# A nanobody against a NUDIX domain-containing protein

The surface covered by this nanobody lies on a NUDIX domain-containing protein from Micrococcaceae and spans a helix, a strand and nearby loops. Acidic side chains border a hydrophobic patch, and exposed backbone groups offer hydrogen bonds.

Target sequence: MSIPTLLRESGEVHPPAECQPRAVVAVIVERHGRIALFRRSQSVGHDRGRWHCITGYLESGASPEEQAFVELREETGLTENDLTDFRPGTPLLLVDHRGDPWLVHTFTAVTPRRRLAINDEHDDFRWAAPSKVRRFSNRVAWLDQVLEAAKATPTLGTSS

Starting nanobody: EVQLVESGGGLVQAGGSLRLSCAASGSIANKLLLRWYRQAPGKQRELVASIYNGGYAEYVDSVKGRFTISRDNAENTLYLQMNSLKPEDTAVYYCWDFSLSSGGQRYWGQGTQVTVSS

Here is the predicted structure of the unmutated complex.
């Protein structure tokens, strides 16, 4: 199942009072200062052929962190033994084309592994320096917001 | 396969302090995220505190400023320092681990009882 195209928020979002935002996780995979970009395959419902990070729906009963670990394993083959760091970023509140709100929990996961085992949601991946991400002109519209949010230390936490 | 054993609970007066320990059977040095949860009688188990491998910690609002989560990787032990305890902190406290190698499974200890008298 594929997350719909999310729009960059340019103003205040007013979700319906009786509805909670749908939630997703977004994970930036990092190696030696480069990030992994994944090209979405033809089998996904949205943003086919566009470059993005690891994403998934927050399933009922899972915490965002648990979901992020599951998505990492499913979409890259990485497990806890393959990661040297895992940290939360600032959440994002975005809207889809219908105006419905989405809460995006952002994370960074660091690995020394160069080879990833991508699943059928993607058909390619590349390691890119952060400064060169804008050269991927065919990237998912909200990728840049995830990159910024994942760098930011959450407001009420202690960073190390 | 990872065994977690909590200790340090007990009966304490409101305003008092306790330090909980969670001993792991294996190394925690490579654990990316460790947590304490608690379960009060008749309630669902709730998150209390999280600590990431880099030392960043998060707390539920009701315990911020009173509780401190920490880890000692050399001793394979997770800690929860609880200060300014209140009767509403009465619960069984559990440490938590999550393993991707086991297919995304949660692991819990048996728990340690904390009872705060008014």
């Amino acid at each position: 199942m594929s997350i719909p195209t999310l729009l960059r928020e340019s103003g205040e979002v007013h979700p319906p009072a009786e509805c909670q935002p749908r939630a997703v996780v977004a994970v930036i995979v990092e190696r030696h200062g480069r990030i992994a970009l994944f090209r979405r395959s033809q089998s996904v419902g949205h943003d086919r052929g566009r470059w993005h990070c690891i994403t998934g729906y927050l399933e009922s009963g899972a915490s965002p962190e648990e979901q992020a670990f599951v998505e990492l394993r499913e979409e890259t083959g990485l497990t806890e033994n393959d990661l040297t760091d895992f940290r939360p970023g600032t959440p994002l509140l975005l809207v889809d084309h219908r105006g419905d709100p989405w809460l995006v929990h952002t994370f960074t996961a660091v690995t020394p592994r160069r080879r990833l085992a991508i699943n059928d949601e993607h058909d390619d991946f590349r390691w890119a320096a952060p400064s060169k991400v804008r050269r991927f002109s065919n990237r998912v519209a909200w990728l840049d917001q995830v990159l910024e949010a994942a760098k930011a230390t959450p407001t009420l936490g202690t960073s190390s | 396969e990872v065994q977690l054993v909590e200790s340090g609970g007990g009966l304490v007066q409101a305003g008092g302090s306790l330090r909980l320990s969670c001993a792991a059977s294996g190394s925690i040095a490579n654990k990316l995220l460790l947590r304490w949860y608690r379960q009060a009688p008749g309630k669902q188990r709730e998150l209390v505190a999280s600590i990431y491998n880099g030392g960043y910690a998060e707390y539920v609002d009701s315990v911020k400023g009173r509780f401190t989560i920490s880890r000692d990787n050399a001793e394979n032990t997770l800690y929860l320092q609880m200060n300014s305890l209140k009767p509403e902190d009465t619960a069984v406290y559990y440490c938590w681990d999550f393993s991707l190698s086991s297919g995304g499974q949660r692991y819990w200890g048996q728990g340690t009882q904390v009872t705060v008298s008014s």

Residues are numbered sequentially along each chain, not by an antibody scheme. All structures and binding effects described here are computed predictions, not experimental observations.

In the starting complex, the binder's Leu32, Leu33, Phe98 and Leu100 gather around Phe69 of the target helix. Binder Arg35 and Arg106 form salt bridges with target Glu65 and Glu66, respectively, while the second binding loop, CDR2, meets the strand. Each variant makes one replacement in the current lead, which is initially the starting nanobody.

## Along the target strand

With glycine 55 to leucine, in CDR2, the binder is predicted to hold the target less firmly. Neither residue makes a steady target contact, but binder Asn53 loses its hydrogen bond to the backbone of target Phe86. Glycine permits backbone shapes that are difficult for leucine, so the replacement may distort the loop. Gly55 stays.

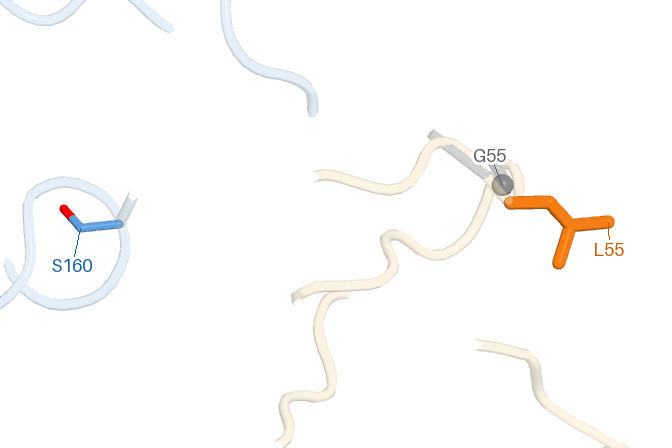
Glycine 55 to leucine is shown with target Ser160, with the old residue in gray, the new one in orange and the target in blue. Throughout, dashed lines are the polar contacts of just the one model drawn; the discussion ignores those that don't recur across predictions.

With leucine 32 to phenylalanine applied in CDR1, predicted binding is greatly reduced. Leu32 nestles among target Phe69, Glu80, Leu83, Asp85 and Phe86, whereas the variant cannot be placed reliably on the target. This niche between helix and strand probably fits a branched aliphatic side chain but not a larger, rigid ring. Leu32 is retained.

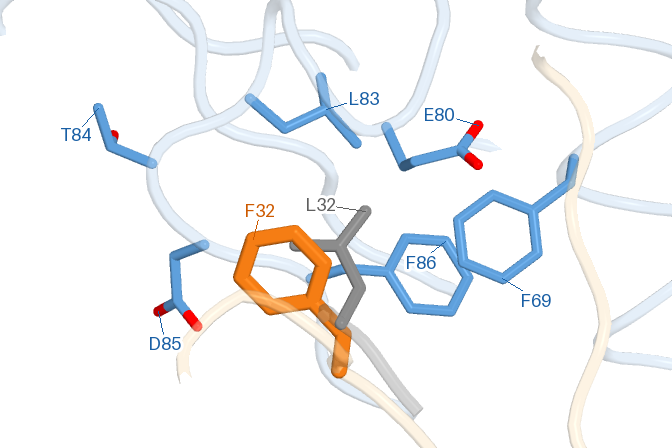
Leucine 32 to phenylalanine is shown with target Phe69, Glu80, Leu83, Thr84, Asp85 and Phe86.

Set against the current lead, the glycine 54 to serine variant is predicted to bind more tightly. Gly54 of CDR2 has no steady partner, and serine only brushes target Asp85. So light a contact hardly explains the gain, although a small polar side chain might help settle the loop beside the strand. This variant becomes the current lead.

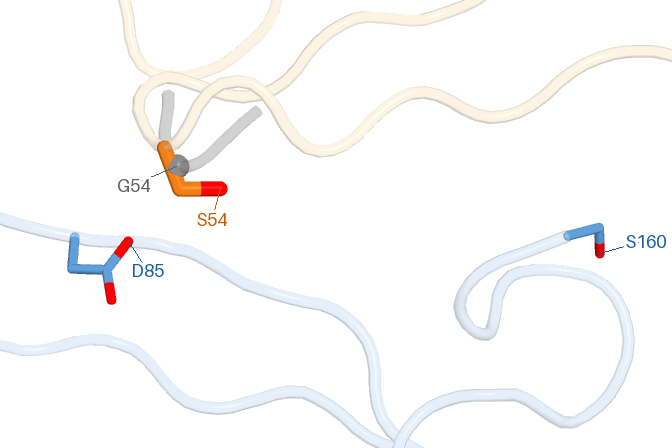
Glycine 54 to serine is shown with target Asp85 and Ser160.

## The margins near target Arg73 and Glu65

If the binder undergoes the replacement of glycine 103 to threonine, its complex is expected to form much less readily. Gly103 of CDR3 grazes target Arg73, while threonine makes no lasting contact. Binder Leu100 also loses its packing against target Arg73 and its backbone hydrogen bond to target Glu80, and binder Asn53 loses its bond to the backbone of target Phe86. Threonine branches close to the main chain and may reshape CDR3 enough to shift the whole binder. It is not carried forward.

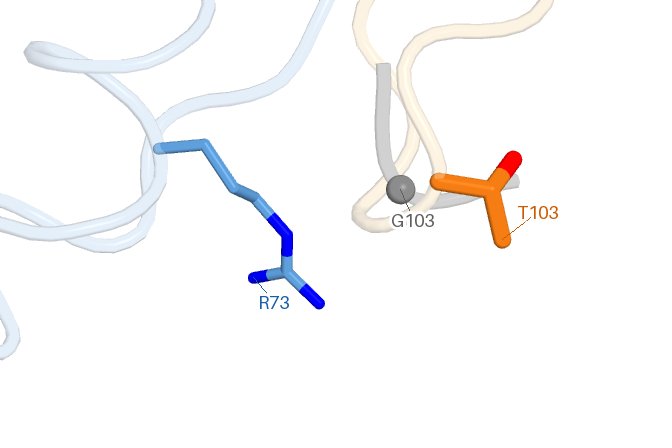
Glycine 103 to threonine is shown with target Arg73.

If the binder takes on glutamate 58 to phenylalanine, its modelled engagement with the target is severely impaired. Glu58 of CDR2 sits near the like charge of target Glu65, and phenylalanine removes that apparent repulsion without finding a partner. Binder Tyr56 gains packing against target Thr153, but binder Leu33 and Phe98 part from target Phe69 and Val70, respectively. Loosened packing on the helix may outweigh any electrostatic relief, and the lead is unchanged.

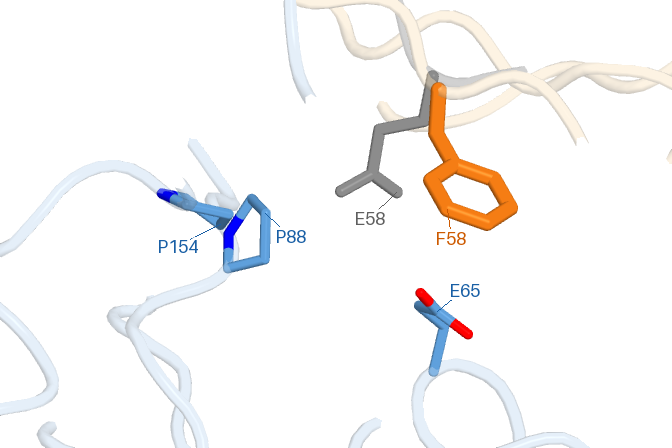
Glutamate 58 to phenylalanine is shown with target Glu65, Pro88 and Pro154.

Upon changing glycine 103 to histidine, the complex is predicted to form less readily. Histidine touches target Arg73 as lightly as glycine does, so the contacts do not explain the loss. The penalty is milder than with threonine, but both results suggest that CDR3 benefits from glycine's small size or flexibility here. Gly103 stays.

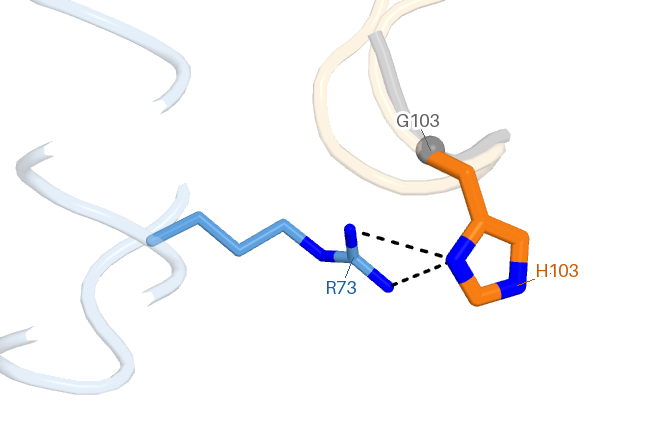
Glycine 103 to histidine is shown with target Arg73.

With glutamate 58 to leucine, the binder is expected to hold the target less firmly. The like-charge pairing with target Glu65 gives way to a glancing contact with target Leu156, and binder Tyr56 again reaches target Thr153. Both hydrophobic replacements fare worse than glutamate, perhaps because this marginal position prefers a well-solvated side chain. Glu58 is kept, a reminder that removing an apparent charge conflict need not help.

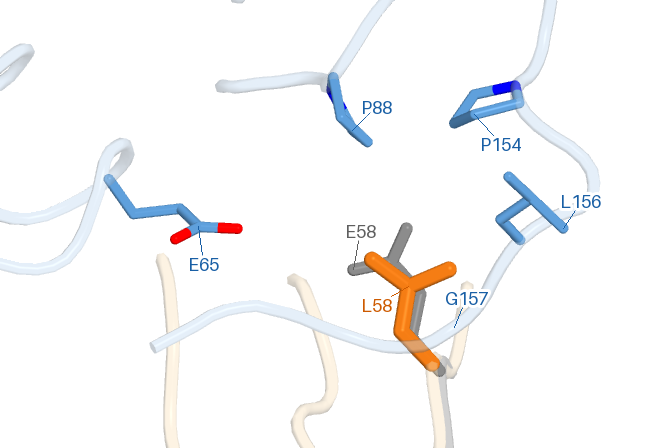
Glutamate 58 to leucine is shown with target Glu65, Pro88, Pro154, Leu156 and Gly157.

## Between helix and strand, and the loop that joins them

With tyrosine 52 to isoleucine applied in CDR2, computed binding is sharply reduced. Tyr52 hydrogen-bonds to target Glu65 and lies against target Phe86, Arg87 and Pro88, while the variant has no dependable bound arrangement. Tyrosine seems suited to bridging helix and strand through its flat ring and hydroxyl tip, both of which isoleucine lacks. Tyr52 remains.

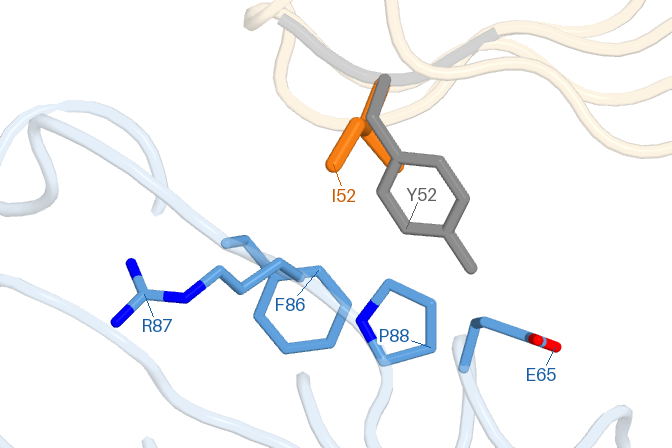
Tyrosine 52 to isoleucine is shown with target Glu65, Phe86, Arg87 and Pro88, with the variant laid onto the earlier design's pose.

Compared with the current lead, the leucine 100 to isoleucine variant is predicted to bind more tightly. This CDR3 position keeps its packing against target Phe69, Arg73 and Thr79 and its backbone hydrogen bonds to Arg73 and Glu80, and now packs against Glu80 as well. Its binder neighbor Ser101 gains packing with target Thr79 and a hydrogen bond to Glu80. Moving the side-chain branch appears to seat this stretch more snugly on the target loop. Ile100 joins Ser54 in the current lead.

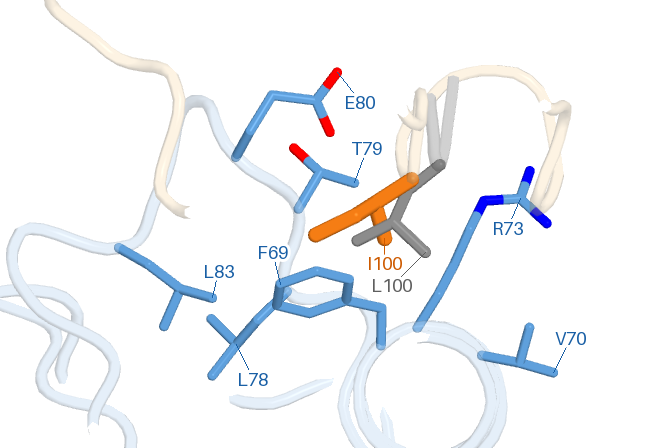
Leucine 100 to isoleucine is shown with target residues including Phe69, Arg73, Thr79 and Glu80.

If the binder undergoes the change of asparagine 30 to glycine, its complex is expected to form about as readily. Asn30 of CDR1 hydrogen-bonds to target Asn81, whereas glycine merely skims target Glu80. The bond probably contributes little, as is common where water can serve as an alternative partner. With no clear gain, the lead keeps Asn30.

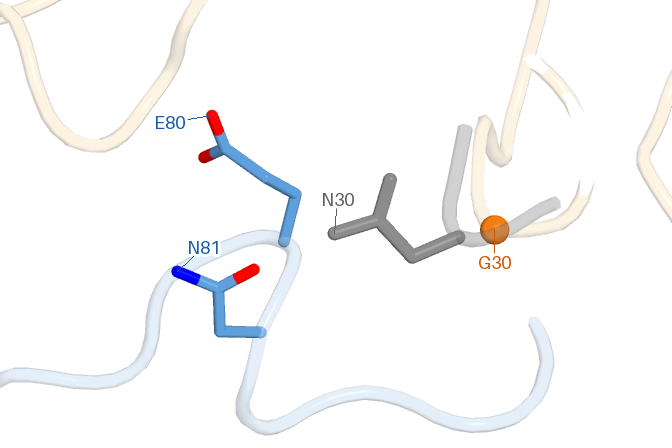
Asparagine 30 to glycine is shown with target Glu80 and Asn81.

If the binder takes on isoleucine 100 to phenylalanine, its predicted engagement is roughly preserved. Packing against target Phe69, Thr79 and Glu80 persists, as do the backbone hydrogen bonds, but packing against target Arg73 is lost. Elsewhere, binder Tyr52 and Tyr56 pick up target Arg87 and Thr153, respectively, and binder Asn30 loses its bond to target Asn81. Isoleucine and phenylalanine both pack against target Glu80, which may be what distinguishes them from leucine. Ile100 stays.

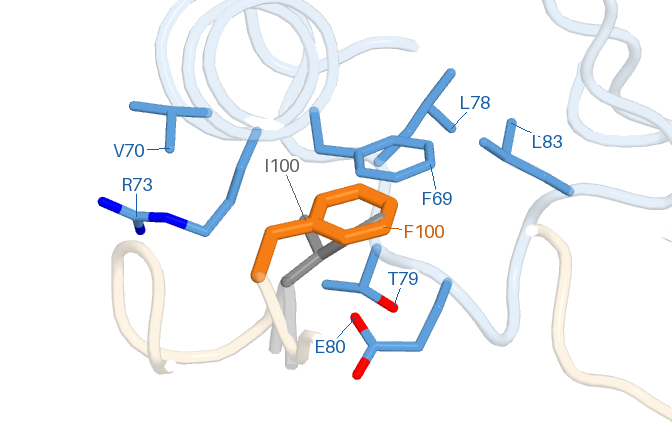
Isoleucine 100 to phenylalanine is shown with target residues including Phe69, Arg73, Thr79 and Glu80.

## The face of the target helix

Upon changing phenylalanine 98 to tyrosine, the complex is computed to form about as readily. Phe98 of CDR3 rests on target Glu66, Phe69 and Val70, and tyrosine keeps Glu66 and Phe69 while releasing Val70. The added hydroxyl seems tolerated but finds no hydrogen-bond partner on the target. Phe98 is retained.

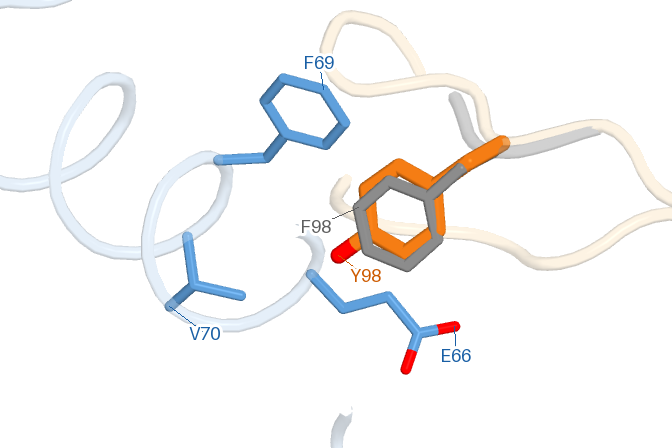
Phenylalanine 98 to tyrosine is shown with target Glu66, Phe69 and Val70.

With arginine 35 to serine, in CDR1, the binder is predicted to hold the target far less firmly. Arg35 forms a salt bridge with target Glu65 and a hydrogen bond to target Ser63, and without it no convincing complex emerges. Serine has neither the reach nor the positive charge that this acidic end of the helix appears to require. Arg35 stays.

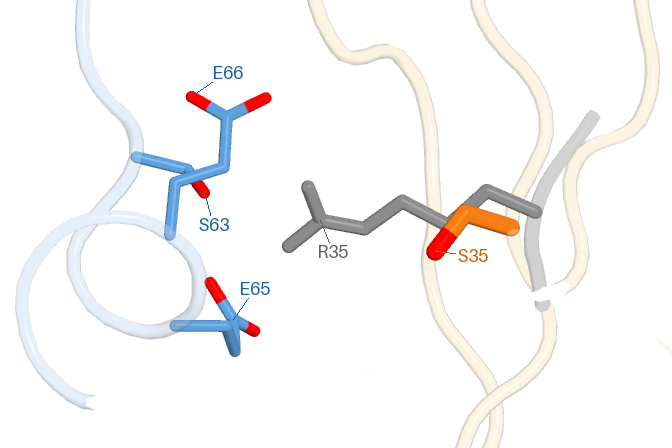
Arginine 35 to serine is shown with target Ser63, Glu65 and Glu66.

With tryptophan 96 to asparagine applied in CDR3, modelled binding is greatly reduced. Trp96 both packs against and hydrogen-bonds to target Glu66, while asparagine makes no stable contact. Binder Arg35 gains a salt bridge to target Glu66, and binder Tyr52 gains packing against target Glu65. However, binder Asn30 loses its hydrogen bond to target Asn81, and binder Asn53 loses those to target Asp85 and the Phe86 backbone. The bulky indole may therefore help set the binder's orientation across the site. Trp96 is kept.

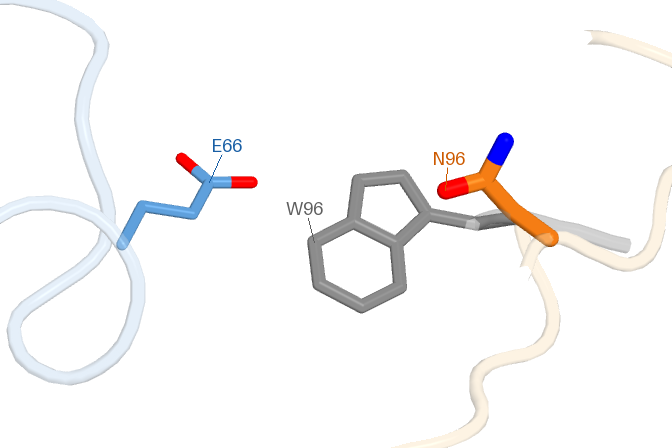
Tryptophan 96 to asparagine is shown with target Glu66.

Against the current lead, the phenylalanine 98 to leucine variant is predicted to bind much more weakly. Leucine keeps contact with target Glu66 and Phe69 but not Val70, and binder Trp96 loses its hydrogen bond to target Glu66. Tyrosine also gives up Val70, without a clear penalty, so that loss is an unlikely explanation. More plausibly, an aromatic ring covers the helix better and supports the nearby tryptophan. The lead is unchanged.

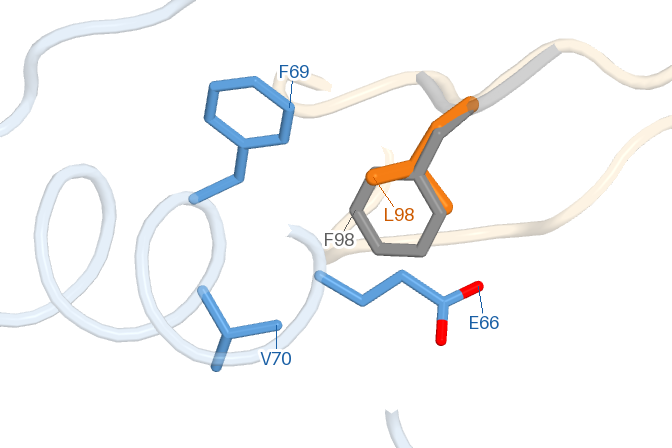
Phenylalanine 98 to leucine is shown with target Glu66, Phe69 and Val70.

## The interface as a whole

The best design carries glycine 54 to serine and leucine 100 to isoleucine, and is predicted to bind far better than the starting nanobody, with a confidently modelled interface.

Final nanobody: EVQLVESGGGLVQAGGSLRLSCAASGSIANKLLLRWYRQAPGKQRELVASIYNSGYAEYVDSVKGRFTISRDNAENTLYLQMNSLKPEDTAVYYCWDFSISSGGQRYWGQGTQVTVSS

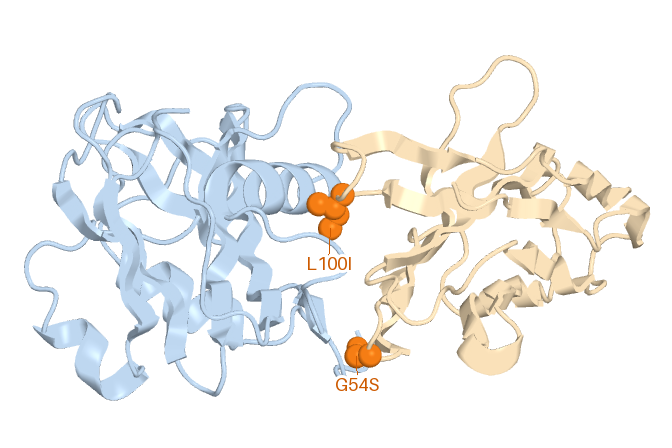
The whole final complex is shown with the target in pale blue, the binder in pale orange and the changed side chains, Ser54 and Ile100, as orange spheres.

The predictions favor a binder that surrounds target Phe69 with well-fitted hydrophobic side chains: leucine at 32, an aromatic ring at 98, and isoleucine or phenylalanine at 100, where the backbone also bonds to target Arg73 and Glu80. For the helix glutamates, they favor the long, positively charged Arg35 and the hydrogen-bonding aromatics Tyr52 and Trp96. At the binder's margins, serine is preferred to glycine at 54, and the Asn30 side chain appears dispensable.

The same predictions advise against a bulky ring at binder position 32, smaller side chains at 35, 52, 96 or 98, hydrophobic replacements for Glu58, and larger residues in place of Gly55 or Gly103, even though these glycines have little or no contact with the target.